Researcher: The binder covers a largely helical, partly hydrophobic surface, with an adjoining loop, on a BAR domain-containing protein from Caenorhabditis angaria.

The target sequence is: MLSALSRDRVNKWLKKTPDLDDKVVEMSNEATTYHDQITKLVNAIQKQAKDCGSEKHPFGKAANGIRNYKDGMVTKSLAGKYDKMAEAMDKLMEANAEFGRKISSGCLSKCLSFRDVDCRDVDQQMKQLAKVCKDLESNRKKAEKDQNKNYLVDASLESLKKLTEDSLITLEKFNKASVVLLNATSSEYKKQLEAYNAEAAKIINF

The starting 75-residue minibinder is: RRDRRDRDRRDRRDRDRDRRFLRRFLAGLGKYFAKKLAKAPDYFDEDESPLTVILLMQEIFTYLGLVKLLEKKFI

Modeller: Two binder helices and the loop between them meet that surface. Every structure and binding effect we discuss is a prediction, with no measurement behind it.

Researcher: In the binder's first helix, Arg15 rests against the target's Thr75. What does Arg15Asp do?

Modeller: Computed binding goes down, and we keep the parent. The variant cannot be placed reliably, so I can only suggest that a short acid covers this loop poorly.

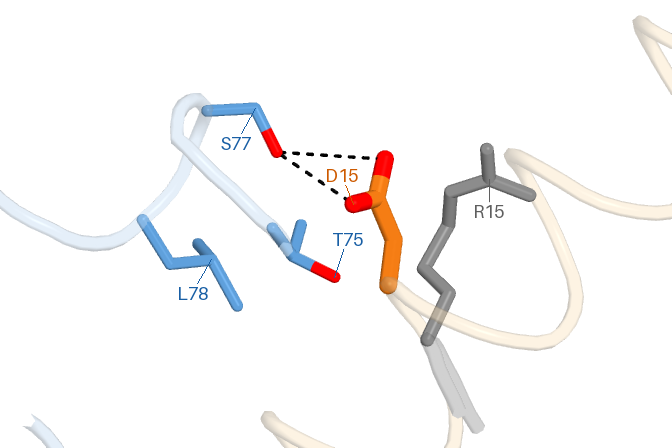
Arg15Asp near target Thr75, Ser77 and Leu78, with the old side chain gray, the new one orange and target residues blue. Throughout, dashed lines are the polar contacts of just the one model drawn; the text counts only contacts that most of the models share.

Researcher: Binder Phe21 lies against target Tyr69 and Tyr82. How about Phe21Leu?

Modeller: That scores far below the parent, with no trustworthy binding geometry. Leucine is still hydrophobic, but its short, forked shape may fit these tyrosines badly.

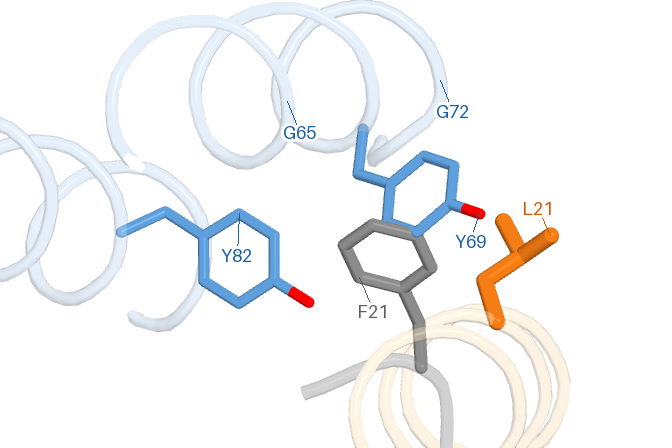
Phe21Leu with target Gly65, Tyr69 and Tyr82.

Researcher: On the second helix, Leu70 touches the target's Met89 and Ile204. And Leu70Val?

Modeller: It is predicted to be very harmful, and the arrangement of the complex is uncertain. Valine is shorter and branches next to the backbone, which could spoil both the fit and the helix.

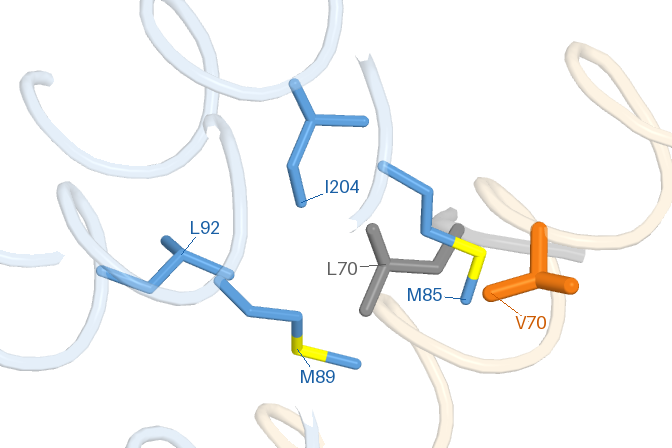
Leu70Val, laid onto the parent's pose, with target Met85, Met89, Leu92 and Ile204.

Researcher: Binder Leu66 sits among target Phe59, Tyr196, Ala200 and Ile204. What happens with Leu66Trp?

Modeller: Computed binding drops sharply. No dependable placement emerges, though tryptophan is plausibly too bulky for that space.

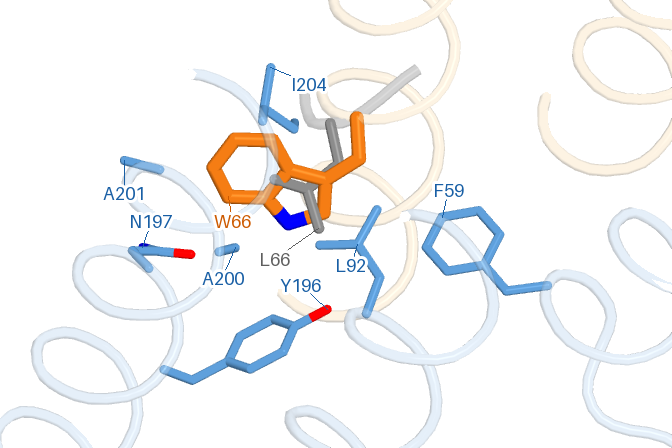
Leu66Trp among target Phe59, Leu92, Tyr196, Ala200 and Ile204.

Researcher: Back at Arg15, which touches target Thr75, what about Arg15Tyr?

Modeller: This design scores above the parent and replaces it. Tyr15 contacts target Leu78 as well as Thr75, and both it and binder Asp14 gain backbone hydrogen bonds to Thr75. The ring probably offers a broad nonpolar surface that arginine and aspartate lack.

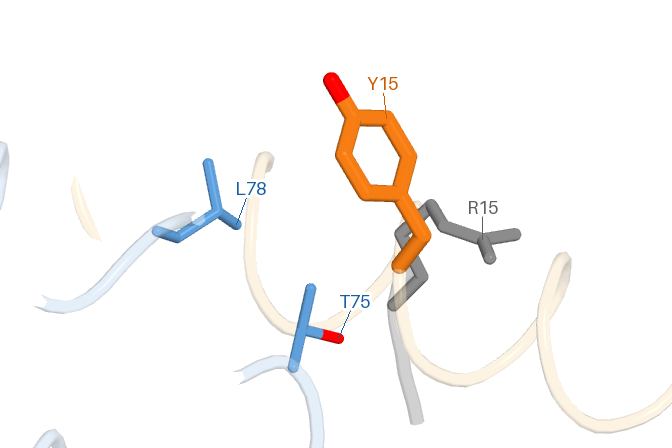
Arg15Tyr beside target Thr75 and Leu78.

Researcher: Suppose Leu66, between the target's Phe59, Tyr196, Ala200 and Ile204, takes a charge with Leu66Lys?

Modeller: The mutation is predicted to be very harmful. Its position on the target is unresolved, but burying a charge among those hydrophobic groups would be costly.

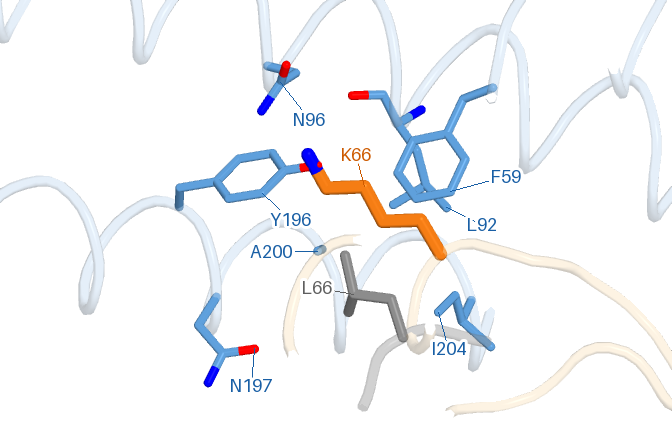
Leu66Lys, laid onto the parent's pose, with target Phe59, Leu92, Tyr196 and Ile204.

Researcher: Binder Asp18 touches target Met73 and hydrogen-bonds to Tyr69, Thr75, Tyr82 and the backbone of Val74 and Thr75. How does Asp18Glu fare?

Modeller: It scores level with the parent, which stays. Glu18 keeps the bonds to Val74 and Thr75 but loses those to the tyrosines, and binder residues 14 and 15 lose theirs to Thr75. Perhaps holding the loop with an acid is enough.

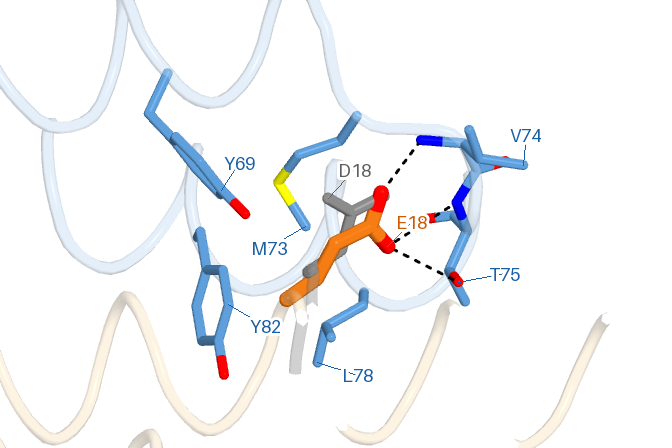
Asp18Glu with target Tyr69, Met73, Val74, Thr75 and Tyr82.

Researcher: What if Phe21, against target Tyr69 and Tyr82, changes through Phe21Met?

Modeller: That is predicted to be harmless, though it isn't carried forward. Met21 touches only Tyr69, which binder Phe25 now reaches too. So a ring seems dispensable, and flexible methionine may adapt where leucine cannot.

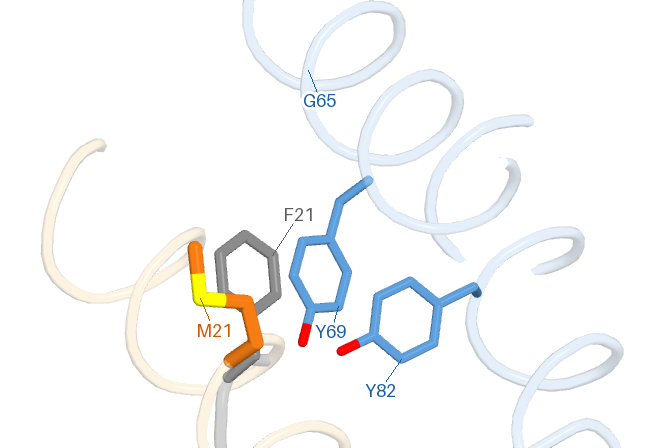
Phe21Met near target Gly65, Tyr69 and Tyr82.

Researcher: Binder Tyr32 leans on target Pro58. What comes of Tyr32Phe?

Modeller: Computed binding is about unchanged, so tyrosine stays. Phenylalanine meets the same proline, suggesting that the hydroxyl adds little.

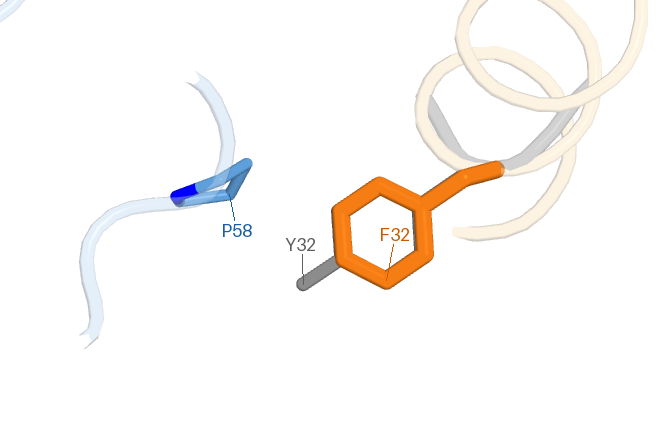
Tyr32Phe against target Pro58.

Researcher: In the current parent, Leu70 contacts target Met89, Leu92 and Ile204. And Leu70Ile?

Modeller: It scores far below the parent. Ile70 trades Leu92 for Met85, while binder Leu22 and Phe74 lose a contact and a hydrogen bond, respectively, with target Lys81. Isoleucine matches leucine in size, so the likely problem is the branch near the backbone that it shares with valine.

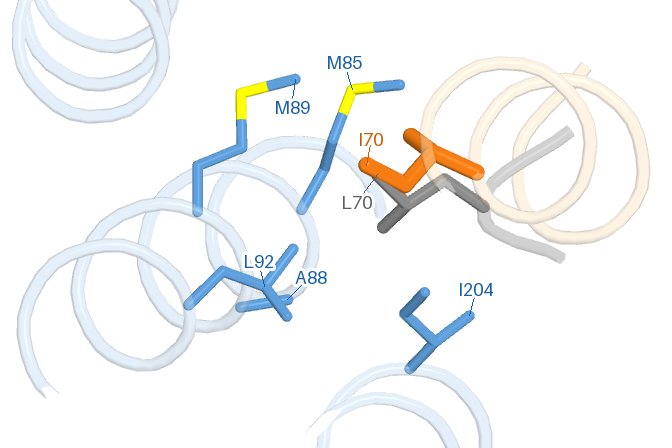
Leu70Ile with target Met85, Met89, Leu92 and Ile204.

Researcher: What does the same swap, Leu66Ile, do where leucine meets the target's Phe59, Tyr196, Ala200 and Ile204?

Modeller: Computed binding goes up, and this becomes the parent. Ile66 exchanges Ile204 for Leu92 and keeps the other partners. The pocket seems to suit a medium hydrophobic side chain, with isoleucine's shape fitting better. The same mutation can thus have opposite effects one helical turn apart.

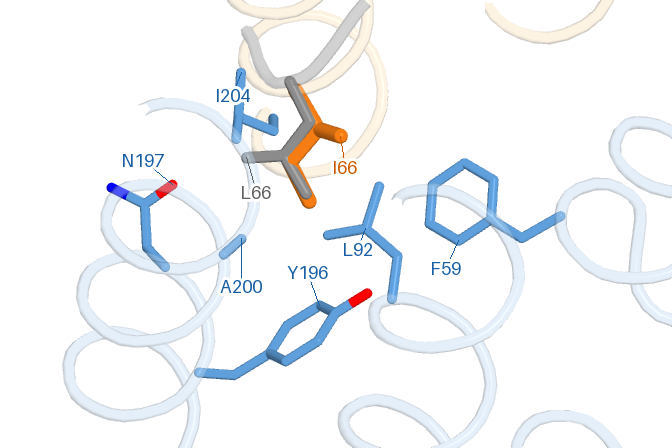
Leu66Ile among target Phe59, Leu92, Tyr196, Ala200 and Ile204.

Researcher: Early in the second helix, Thr52 touches target Ala44. How about Thr52Gly?

Modeller: It is predicted to be helpful and joins the parent. The Gly52 backbone hydrogen-bonds to target Gln48, binder Leu56 reaches Gln48, and binder Ser49 settles against Lys40 and Leu41, although a few other contacts go. Glycine usually destabilizes helices, but here removing the side chain may allow a closer approach.

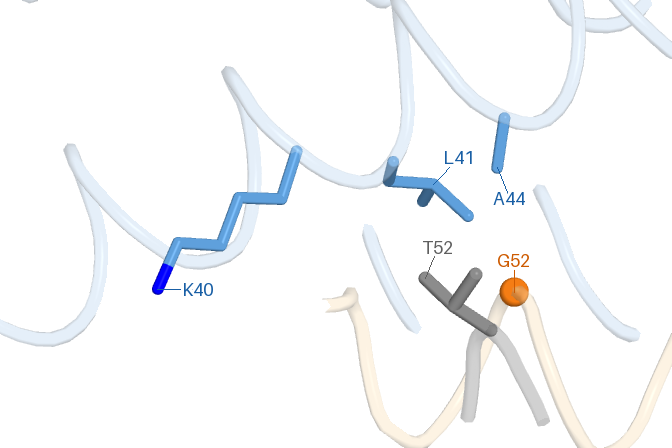
Thr52Gly near target Lys40, Leu41 and Ala44.

Researcher: That loop residue, Ser49, now lies against target Lys40 and Leu41. What about Ser49Asp?

Modeller: The design scores below the parent, so serine remains. Asp49 touches Lys40 without forming a salt bridge and loses Leu41, and binder Gly52 and Leu56 let go of Gln48. The acid may disturb the close fit there.

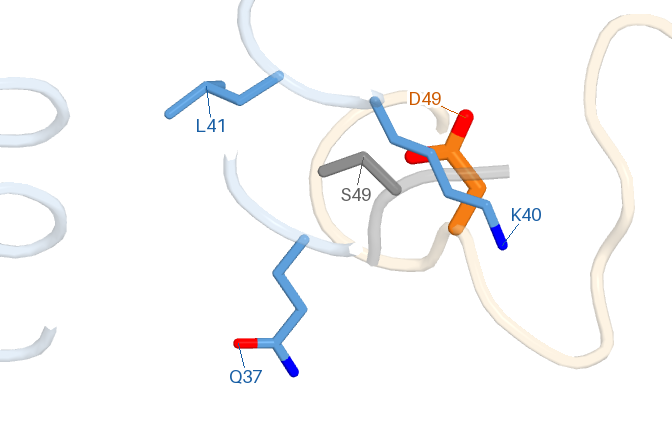
Ser49Asp with target Gln37, Lys40 and Leu41.

Researcher: Binder Leu69 contacts target Ala201 and Ile204. What is the effect of Leu69Met?

Modeller: Computed binding holds roughly steady, and the parent stands. Methionine reaches the same pair, so either hydrophobic shape appears adequate.

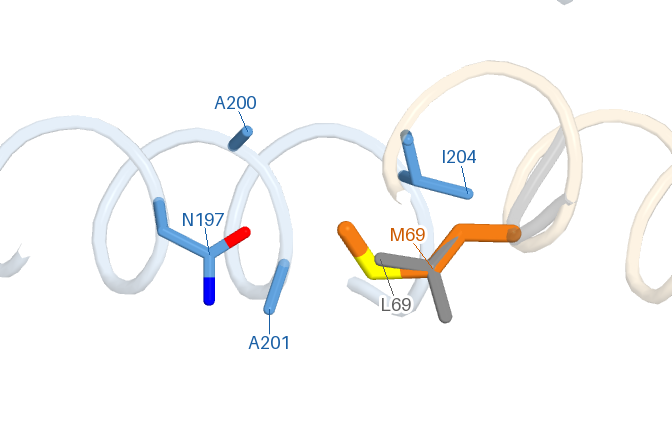
Leu69Met beside target Ala201 and Ile204.

Researcher: Binder Leu55 rests on target Tyr189 and makes a backbone hydrogen bond to it. And Leu55Phe?

Modeller: It scores about even with the parent and is not adopted. The ring adds target Leu41, Ile45, Thr185 and Ser186, but hydrogen bonds from binder Gly52 to Gln48 and Glu59 to Tyr189 disappear, with Glu59 turning to Gln48. Gains and losses may cancel.

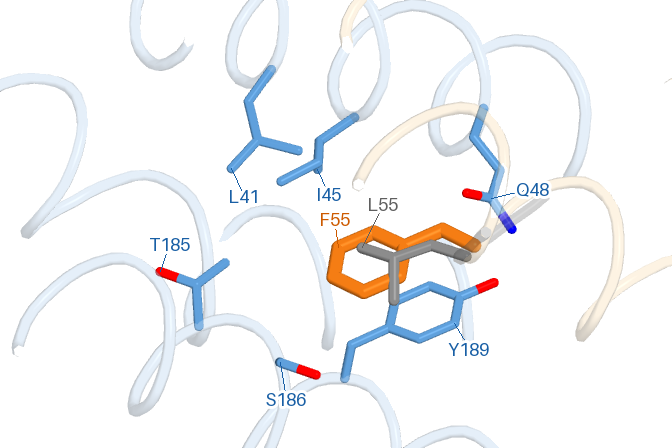
Leu55Phe among target Leu41, Ile45, Thr185, Ser186 and Tyr189.

Researcher: Which design is best overall?

Modeller: The one carrying Arg15Tyr, Leu66Ile and Thr52Gly. It scores far above the start, and its interface is predicted with confidence.

Its sequence is: RRDRRDRDRRDRRDYDRDRRFLRRFLAGLGKYFAKKLAKAPDYFDEDESPLGVILLMQEIFTYLGIVKLLEKKFI

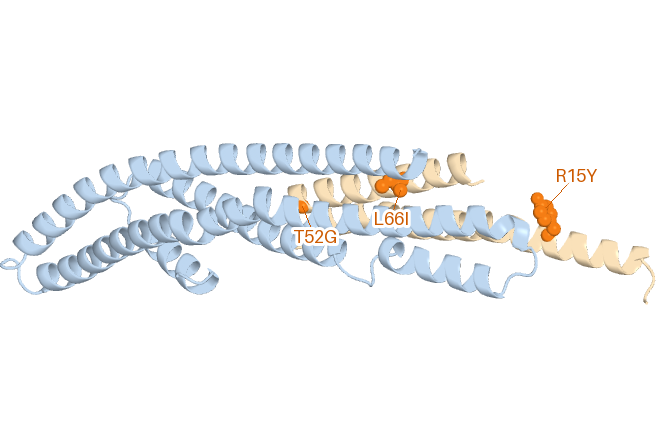
The final complex, with the target pale blue, the binder pale orange and side chains that differ from the start as orange spheres.

Researcher: So what does this target want from a binder?

Modeller: The predictions favor precisely shaped hydrophobic side chains on the second helix: isoleucine at binder position 66, facing target Phe59, Leu92 and Tyr196, and leucine at 70, facing Met89 and Ile204. At the target's loop around Thr75, they favor tyrosine at binder position 15 and accept either acid at 18. Position 21 takes phenylalanine or methionine against target Tyr69. Near the target's Lys40 and Gln48, small residues do best, with serine at 49 and glycine at 52. Binder positions 32, 55 and 69 tolerate the hydrophobic swaps tried.

The predictions argue against tryptophan or lysine at 66, valine or isoleucine at 70, leucine at 21, and aspartate at 15 or 49.